# Redesigning a minibinder against an anti-sigma factor antagonist

Our target was an anti-sigma factor antagonist from an Actinomycetes bacterium, possibly a single domain of it.

Target sequence: MPEQLLKGGNGRLGSTAQFRIEDESQKGVGALLSAYGELDLHVAPELQDLIDSVADEGVKLIVLDLSEVTFIDSMAFGVLLRAVTRLRRSGGDVRLVVPSPELRRIFEITLLDQFFSLDSTREEAYARAVPSD

Starting minibinder: MFDEELEKIIELFKEIKDNDDVYDEMREQFEEFKKRAKKKGNKEIDYILDPIENRIGMLFVLEEFEDDEGFNELAEKLFKELQSDLKYLLKLLQ

A model of the two together, with the target as the first chain:
Amino acid sequence: MPEQLLKGGNGRLGSTAQFRIEDESQKGVGALLSAYGELDLHVAPELQDLIDSVADEGVKLIVLDLSEVTFIDSMAFGVLLRAVTRLRRSGGDVRLVVPSPELRRIFEITLLDQFFSLDSTREEAYARAVPSD
Amino acid sequence: MFDEELEKIIELFKEIKDNDDVYDEMREQFEEFKKRAKKKGNKEIDYILDPIENRIGMLFVLEEFEDDEGFNELAEKLFKELQSDLKYLLKLLQ
């Protein structure tokens, strides 16, 4: 079995974890995007396209919920870095919901916990001050 | 020899800038190295390989942001940690 298939199944025995991302945005605050499965080089373009589409609409705040994400590789981190850089230049932000200690460790290993707000719940991410309109 | 193989992987990393083909070759070489290293059956090797792989990948991504002083400082810190981990890994493989 190819190693990519094994990594794709890290959240489940003997099967491939399905990547998906959902727009769960509610009016008035910004975008809420929920990601599931493994965020790697194969799905990084899809993640990039969705974030860019949301940002092109003029959204100032993106909350990305990673609660159901089981793995992130460097290519997916690249998407997150481009997103936060883009949003902060326009006075916005990208905030991450990362309740998993294992996923938080990856952010710490890459030192990206210094660049992102890592919250444990959507409520915490929303409670941070929204950048000025 | 493991140390020669790791040196090759590090040299491929230095060549990654602006060339996706070199990145693919580096990933392939590291995956083959990882398979052979894991055959030693030492759990400590398994534990150190994960942060090593993550740091190599992030260093590649940070080349995109080379104009940013903050990301350059991050890259320097990551490279030092990578070198330290690789030295420890070589010790485990001997």

Every structure and outcome you will meet was computed rather than measured, with effects on binding judged from predicted complexes.

## 1. Phe71→Met

Let's begin on the binder's fourth helix, where Phe71, resting against the target's Leu81 and Phe115, became methionine. Predicted binding was about the same, so the starting design remained our baseline. Methionine kept both partners, suggesting that this hydrophobic patch did not require an aromatic ring.

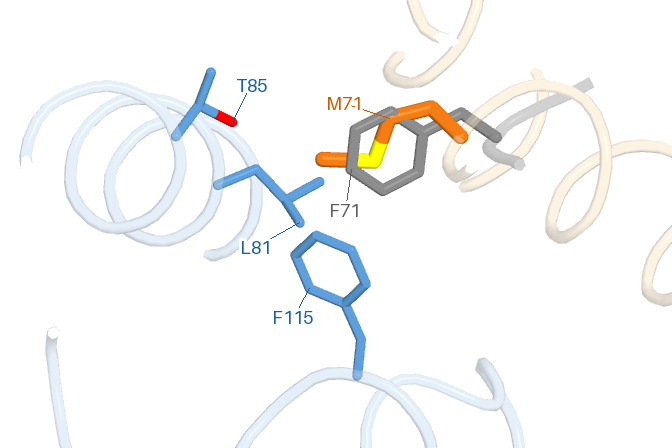
Phe71→Met beside the target's Leu81, Thr85 and Phe115, with the old side chain in gray, the new one in orange and target residues in blue. In every panel, a dashed line is a polar contact in that particular model; the text counts only contacts that most of the models share.

## 2. Pro51→Lys and Phe71→Leu

This mutant put leucine at that same position, and lysine in place of Pro51, which leaned on the target's Ile109 from the third helix. The pair was predicted to boost binding and became the baseline.

Both new residues kept their predecessors' partners, while the binder's Leu74 and Glu81 gained contact with the target's Leu112 and Leu111, respectively. Removing a proline may have eased the helix, or leucine may have fitted more snugly; we cannot divide the credit.

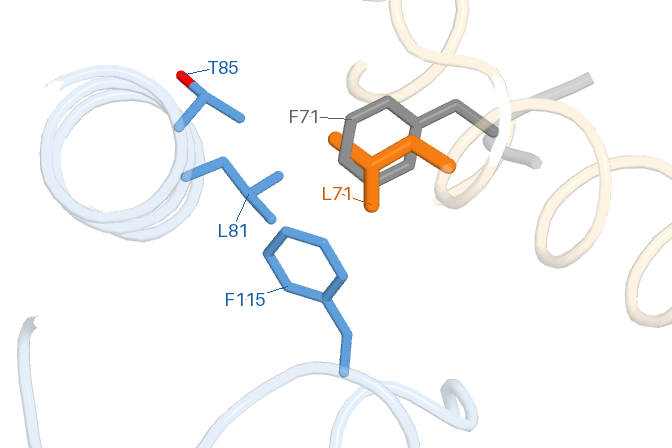
Phe71→Leu with the target's Leu81, Thr85 and Phe115.

## 3. Met58→Thr

Met58, on the third helix, reached the target's Phe77, Thr110 and Leu112. Here it was shortened to threonine. The swap was expected to help, and it was carried forward.

Notice that Thr58 gave up Phe77, keeping Thr110 and Leu112, while the binder's Leu74 picked up the target's Gln114. Perhaps the smaller side chain let the neighboring helix settle closer.

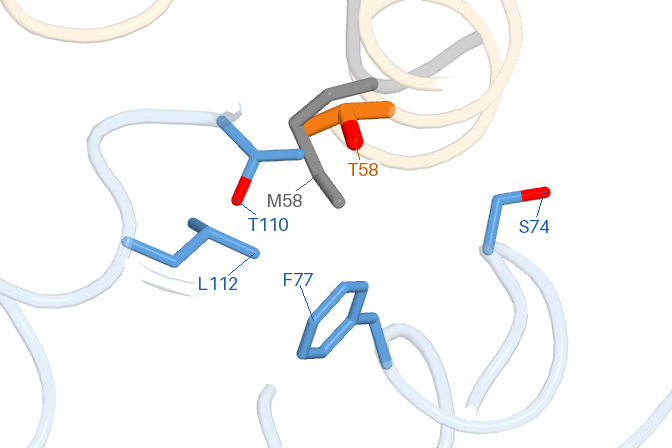
Met58→Thr among the target's Ser74, Phe77, Thr110 and Leu112.

## 4. Lys43→Glu

Now a charge reversal at Lys43, a third-helix residue with no lasting hold on the target. The prediction hardly moved, and the baseline stood. Glu43 only grazed the target's Glu3, probably too lightly for the like charges to matter.

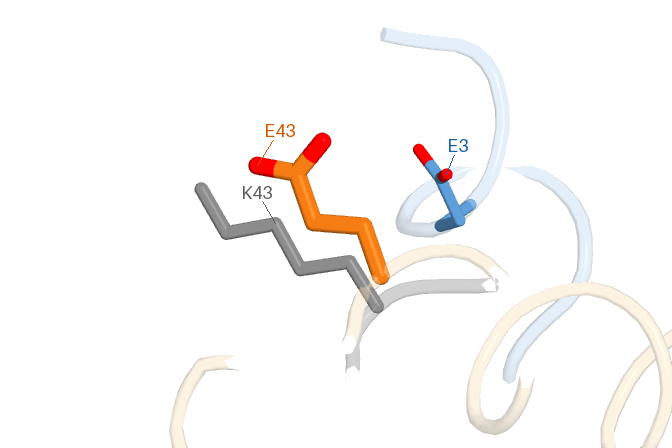
Lys43→Glu near the target's Glu3, with the old binder laid onto the new pose.

## 5. Tyr47→Glu

One turn along, Tyr47, which brushed the target's Ile109, became glutamate. This was expected neither to help nor to hurt, and tyrosine stayed. Glu47 found no steady partner, but the binder's Asn54 moved against Ile109, possibly making up for the ring.

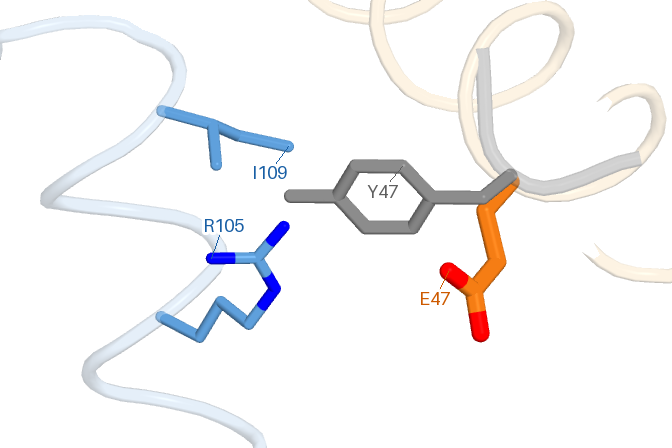
Tyr47→Glu with the target's Arg105 and Ile109.

## 6. Glu81→Ile

Over on the fourth helix, Glu81 lightly touched the target's Leu111 and was swapped for isoleucine. Modelled binding held level, so the swap was dropped. Ile81 did nestle against Leu111, as you might expect of a hydrophobic residue, but the binder's Lys77 lost its contact there. The two changes may have cancelled.

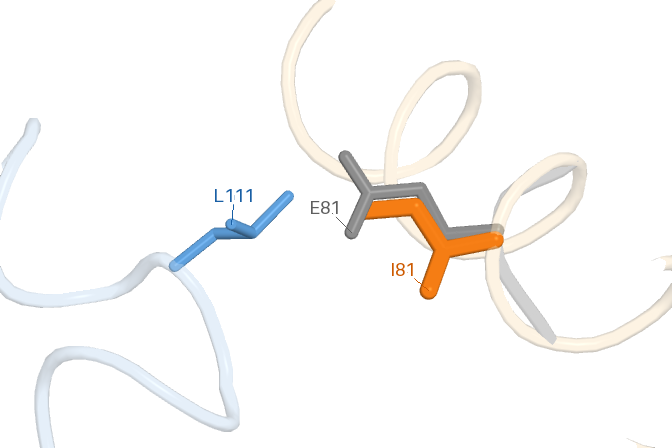
Glu81→Ile next to the target's Leu111.

## 7. Asp21→Glu and Phe33→Val

These swaps both fell in the second helix, at residues that did not engage the target. Together they made little predicted difference, and neither was kept. The new side chains stayed clear of the interface too, and although the binder's Asn54 again met the target's Ile109, no benefit showed.

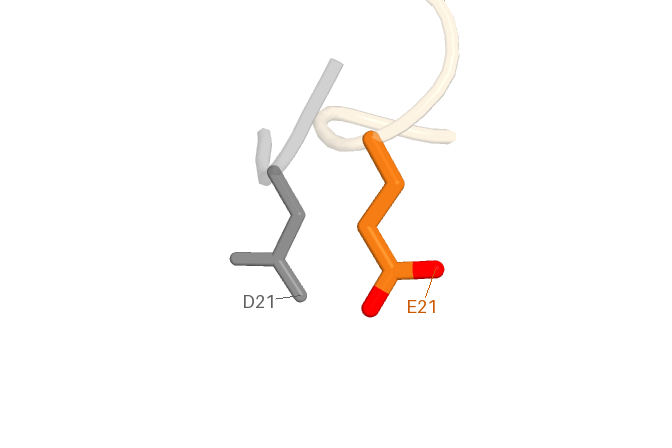
Asp21→Glu, with no target residue close enough to draw.

## 8. Met26→Leu and Asp68→His

Met26 sat in the second helix without a target partner, while Asp68, in the loop between the third and fourth helices, skimmed the target's Thr85. With leucine and histidine in their places, the mutant was predicted to boost binding and took over as the baseline.

Leu26 stayed off the interface, and His68 only brushed the target's Thr85 and Phe115. Such faint contacts hardly explain the gain, and neither swap was tested alone.

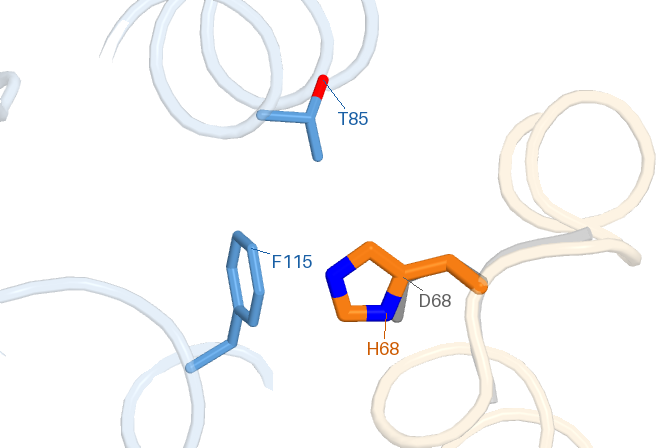
Asp68→His near the target's Thr85 and Phe115.

## 9. Gly70→Gln

What about giving Gly70 a side chain? This fourth-helix residue, with no regular target contact, became glutamine. Computed binding was essentially unchanged, and glycine stayed.

Yet Gln70 hydrogen-bonded to the backbone of the target's Gln114, and both it and the binder's His68 lay against the target's Phe115. Extra contacts, you see, need not improve a prediction.

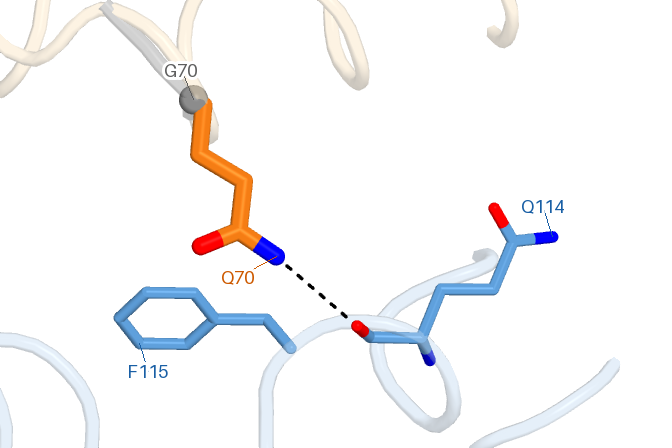
Gly70→Gln with the target's Gln114 and Phe115.

## 10. Lys34→Asp and Asp50→Gly

Lys34, in the second helix, had no target partner. Nor by now did Asp50, in the third, though it had formed a salt bridge with the target's Arg105 in the starting design. Changing them to aspartate and glycine was expected to hurt, and the baseline stood.

Neither newcomer reached the target, but the binder's Leu74 lost the target's Gln114. Aspartate and glycine are both poor helix formers, so I suspect an indirect effect through the fold.

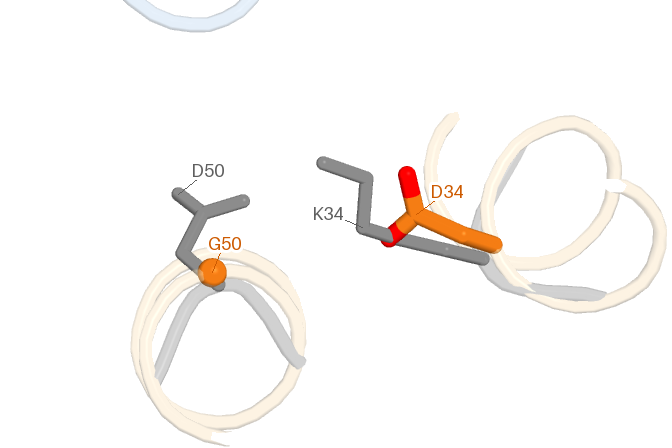
Lys34→Asp and Asp50→Gly, with no target residue near enough to show.

## 11. Leu74→Ile

That brings us to the binder's Leu74 itself, which lay against the target's Leu111, Leu112 and Gln114. Its isomer, isoleucine, left predicted binding about where it was and was not adopted. Ile74 traded Leu112 for Phe115 and kept the rest, apparently an even exchange of hydrophobic neighbors.

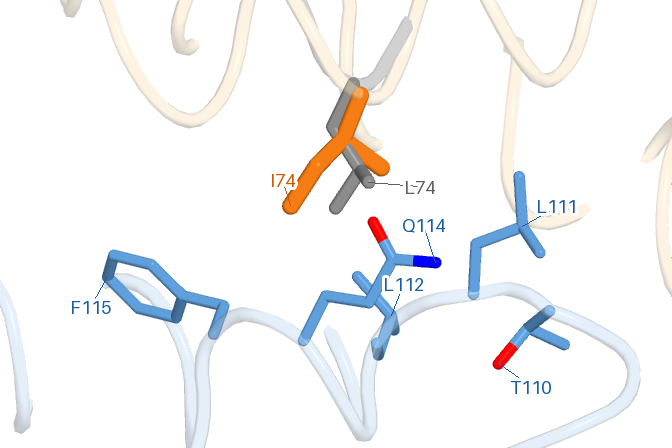
Leu74→Ile facing the target's Thr110, Leu111, Leu112, Gln114 and Phe115.

## 12. Leu74→Ile and Lys77→Arg

The same swap was then paired with arginine in place of Lys77, which rested on the target's Leu111 one turn away. Again the prediction showed no real change, and the baseline held. Ile74 behaved as before, while Arg77 left Leu111 and hydrogen-bonded to the target's Gln114. Comparing this mutant with the previous one, that bond seemed to bring no net gain.

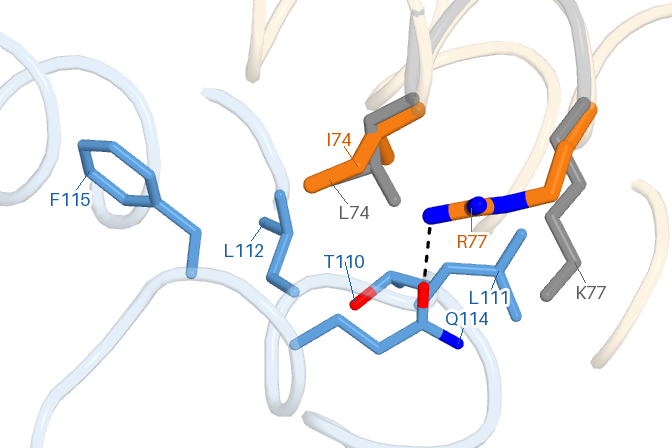
Leu74→Ile and Lys77→Arg beside the target's Thr110, Leu111, Leu112, Gln114 and Phe115.

## 13. Glu64→Gln and Leu71→Phe

Glu64, on the third helix, lay along the target's Arg82 and formed a salt bridge with it. This mutant removed that charge and also returned Leu71, against the target's Leu81 and Phe115, to phenylalanine. It was predicted to diminish binding sharply and was discarded.

Gln64 let go of the target. Phe71 kept its partners, but the binder's Phe65 lost the target's Thr85, and Leu74 lost Gln114. The broken salt bridge is a natural suspect, although the bulkier ring may share the blame.

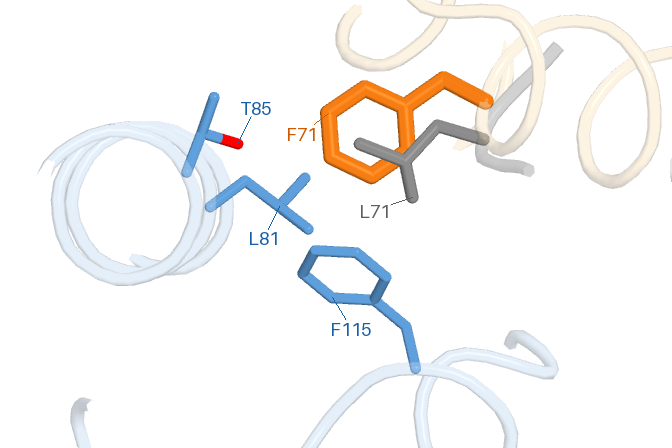
Leu71→Phe with the target's Leu81, Thr85 and Phe115.

## 14. Phe65→Met

Next door to Glu64, the ring of Phe65 covered the target's Leu81, Arg82 and Thr85. Methionine here was expected to hurt, so phenylalanine stayed.

Met65 held Leu81 and Arg82 but missed Thr85. Now look at the neighbors: the binder's Glu64 lost Arg82, salt bridge included, and its Leu71 came off the target's Leu81. The broad, rigid ring seems to have braced this whole area in a way that a flexible chain could not.

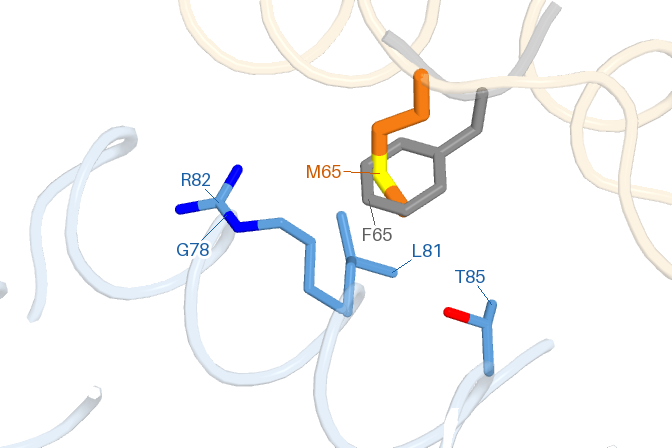
Phe65→Met against the target's Gly78, Leu81, Arg82 and Thr85.

## 15. Phe65→Thr and Lys77→Arg

Here the same ring became threonine, and Lys77, on the target's Leu111, became arginine. The combination was predicted to diminish binding and was set aside.

Thr65 merely skimmed the target's Leu81 and Thr85, and the binder's Glu64 again lost Arg82. Arg77 kept Leu111 and hydrogen-bonded to the target's Gln114. The binder's Leu62 also met the target's Leu81, while its Glu66 and Asp67 engaged the target's Arg89 through a salt bridge and a backbone hydrogen bond. These gains did not compensate. Since Arg77 had been tolerated earlier, the missing ring was the likelier cause.

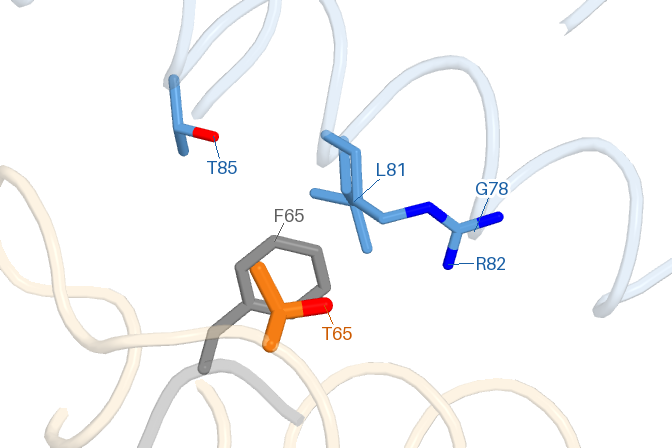
Phe65→Thr with the target's Gly78, Leu81, Arg82 and Thr85.

## 16. Leu90→Lys

Near the binder's C terminus, Leu90 had no steady partner on the target and was swapped for lysine. Predicted binding was much the same, and the baseline stayed put. Lys90 made no contact either, so the position was probably too remote to matter.

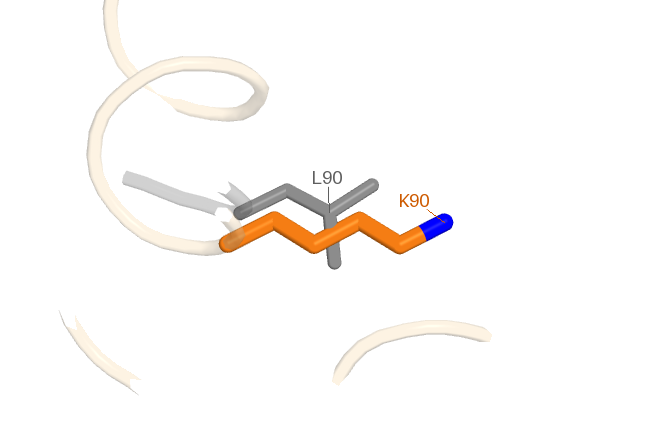
Leu90→Lys, with no target residue within drawing range.

## 17. Asp46→Asn and Glu81→Leu

Asp46, on the third helix and off the interface, became asparagine, while the binder's Glu81, now resting on the target's Leu111, became leucine. The expected effect was neutral, and neither swap went forward. Asn46 stayed out of contact. The new leucine touched Leu111 while the binder's Lys77 lost it, just as with isoleucine, hinting that these positions competed for the same surface.

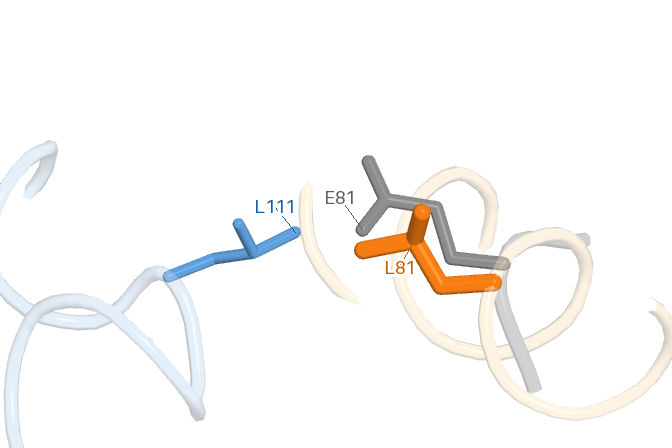
Glu81→Leu beside the target's Leu111.

## 18. Gly57→Met and Phe65→Thr

Gly57, on the third helix, just touched the target's Ser74. It became methionine, while threonine again replaced the ring over the target's Leu81, Arg82 and Thr85. This mutant was expected to hurt badly and was not kept.

Met57 still only grazed Ser74, and Thr65 made glancing contact with Leu81 and Arg82. The binder's Glu64 lost its salt bridge, and Leu71 slipped off the target's Leu81. Those losses echoed the Phe65→Met mutant, though Met57 may have deepened the drop.

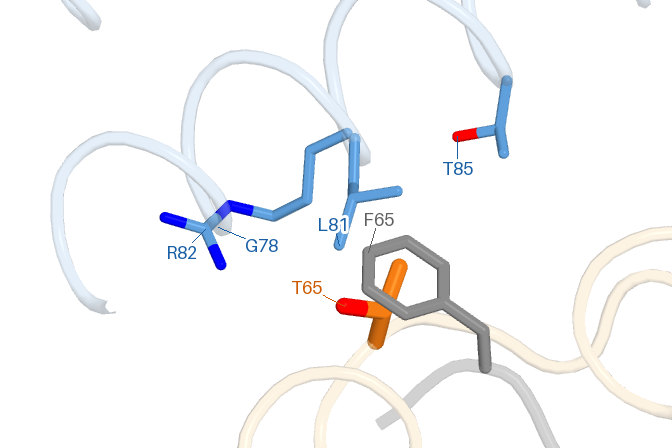
Phe65→Thr near the target's Gly78, Leu81, Arg82 and Thr85.

## 19. Gly57→Ser

Gly57, at the edge of the target's Ser74, was also changed on its own, to serine. In the prediction, binding stayed level, and glycine was retained. Ser57 touched Ser74 just as faintly, so a small side chain apparently fitted without adding anything.

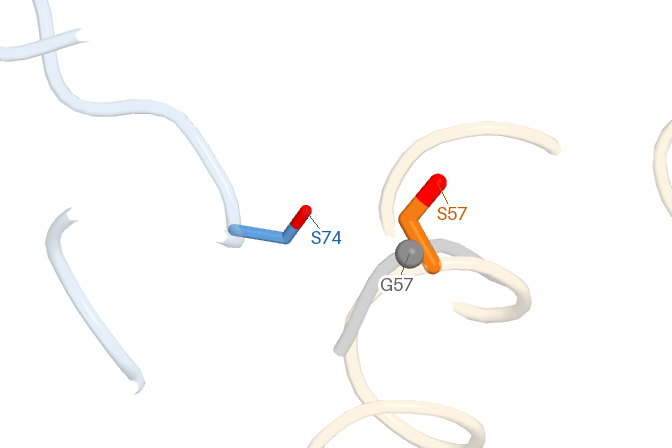
Gly57→Ser next to the target's Ser74.

## What this target wants from a binder

The best design was the eighth mutant, carrying Met26→Leu, Pro51→Lys, Met58→Thr, Asp68→His and Phe71→Leu. Its interface was modelled with confidence, and its predicted binding was far better than at the start.

Final sequence: MFDEELEKIIELFKEIKDNDDVYDELREQFEEFKKRAKKKGNKEIDYILDKIENRIGTLFVLEEFEDHEGLNELAEKLFKELQSDLKYLLKLLQ

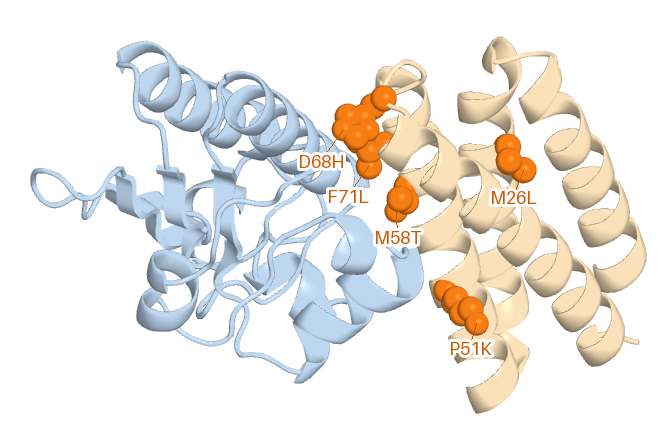
The final complex, with the target in pale blue, the binder in pale orange and side chains that differ from the start as orange spheres.

So what did the predictions favor? Above all, they favored the binder's Phe65 across the target's Leu81, Arg82 and Thr85, with Glu64 beside it pairing with Arg82. Every replacement of that ring broke the salt bridge, and every mutant lacking the bridge was predicted to bind worse.

Along the rest of the third helix, they favored a compact Thr58 over methionine against the target's Thr110 and Leu112. The binder's Val61 met the target's Ser74, its Lys51 and Arg55 held the side chain and backbone of Ile109, and its Tyr47, though replaceable, hydrogen-bonded to Arg105.

On the fourth helix, they favored aliphatic side chains: Leu71 against the target's Leu81 and Phe115, and leucine or isoleucine at position 74, joining the binder's Leu78 around the target's Leu111. At the rim, hydrophobic residues at binder position 81 and new hydrogen bonds to the target's Gln114 brought no predicted gain.

The things to avoid, on these predictions, were a smaller or more flexible residue at binder position 65 and, less certainly because those swaps came in pairs, an uncharged position 64 or poor helix formers even away from the interface.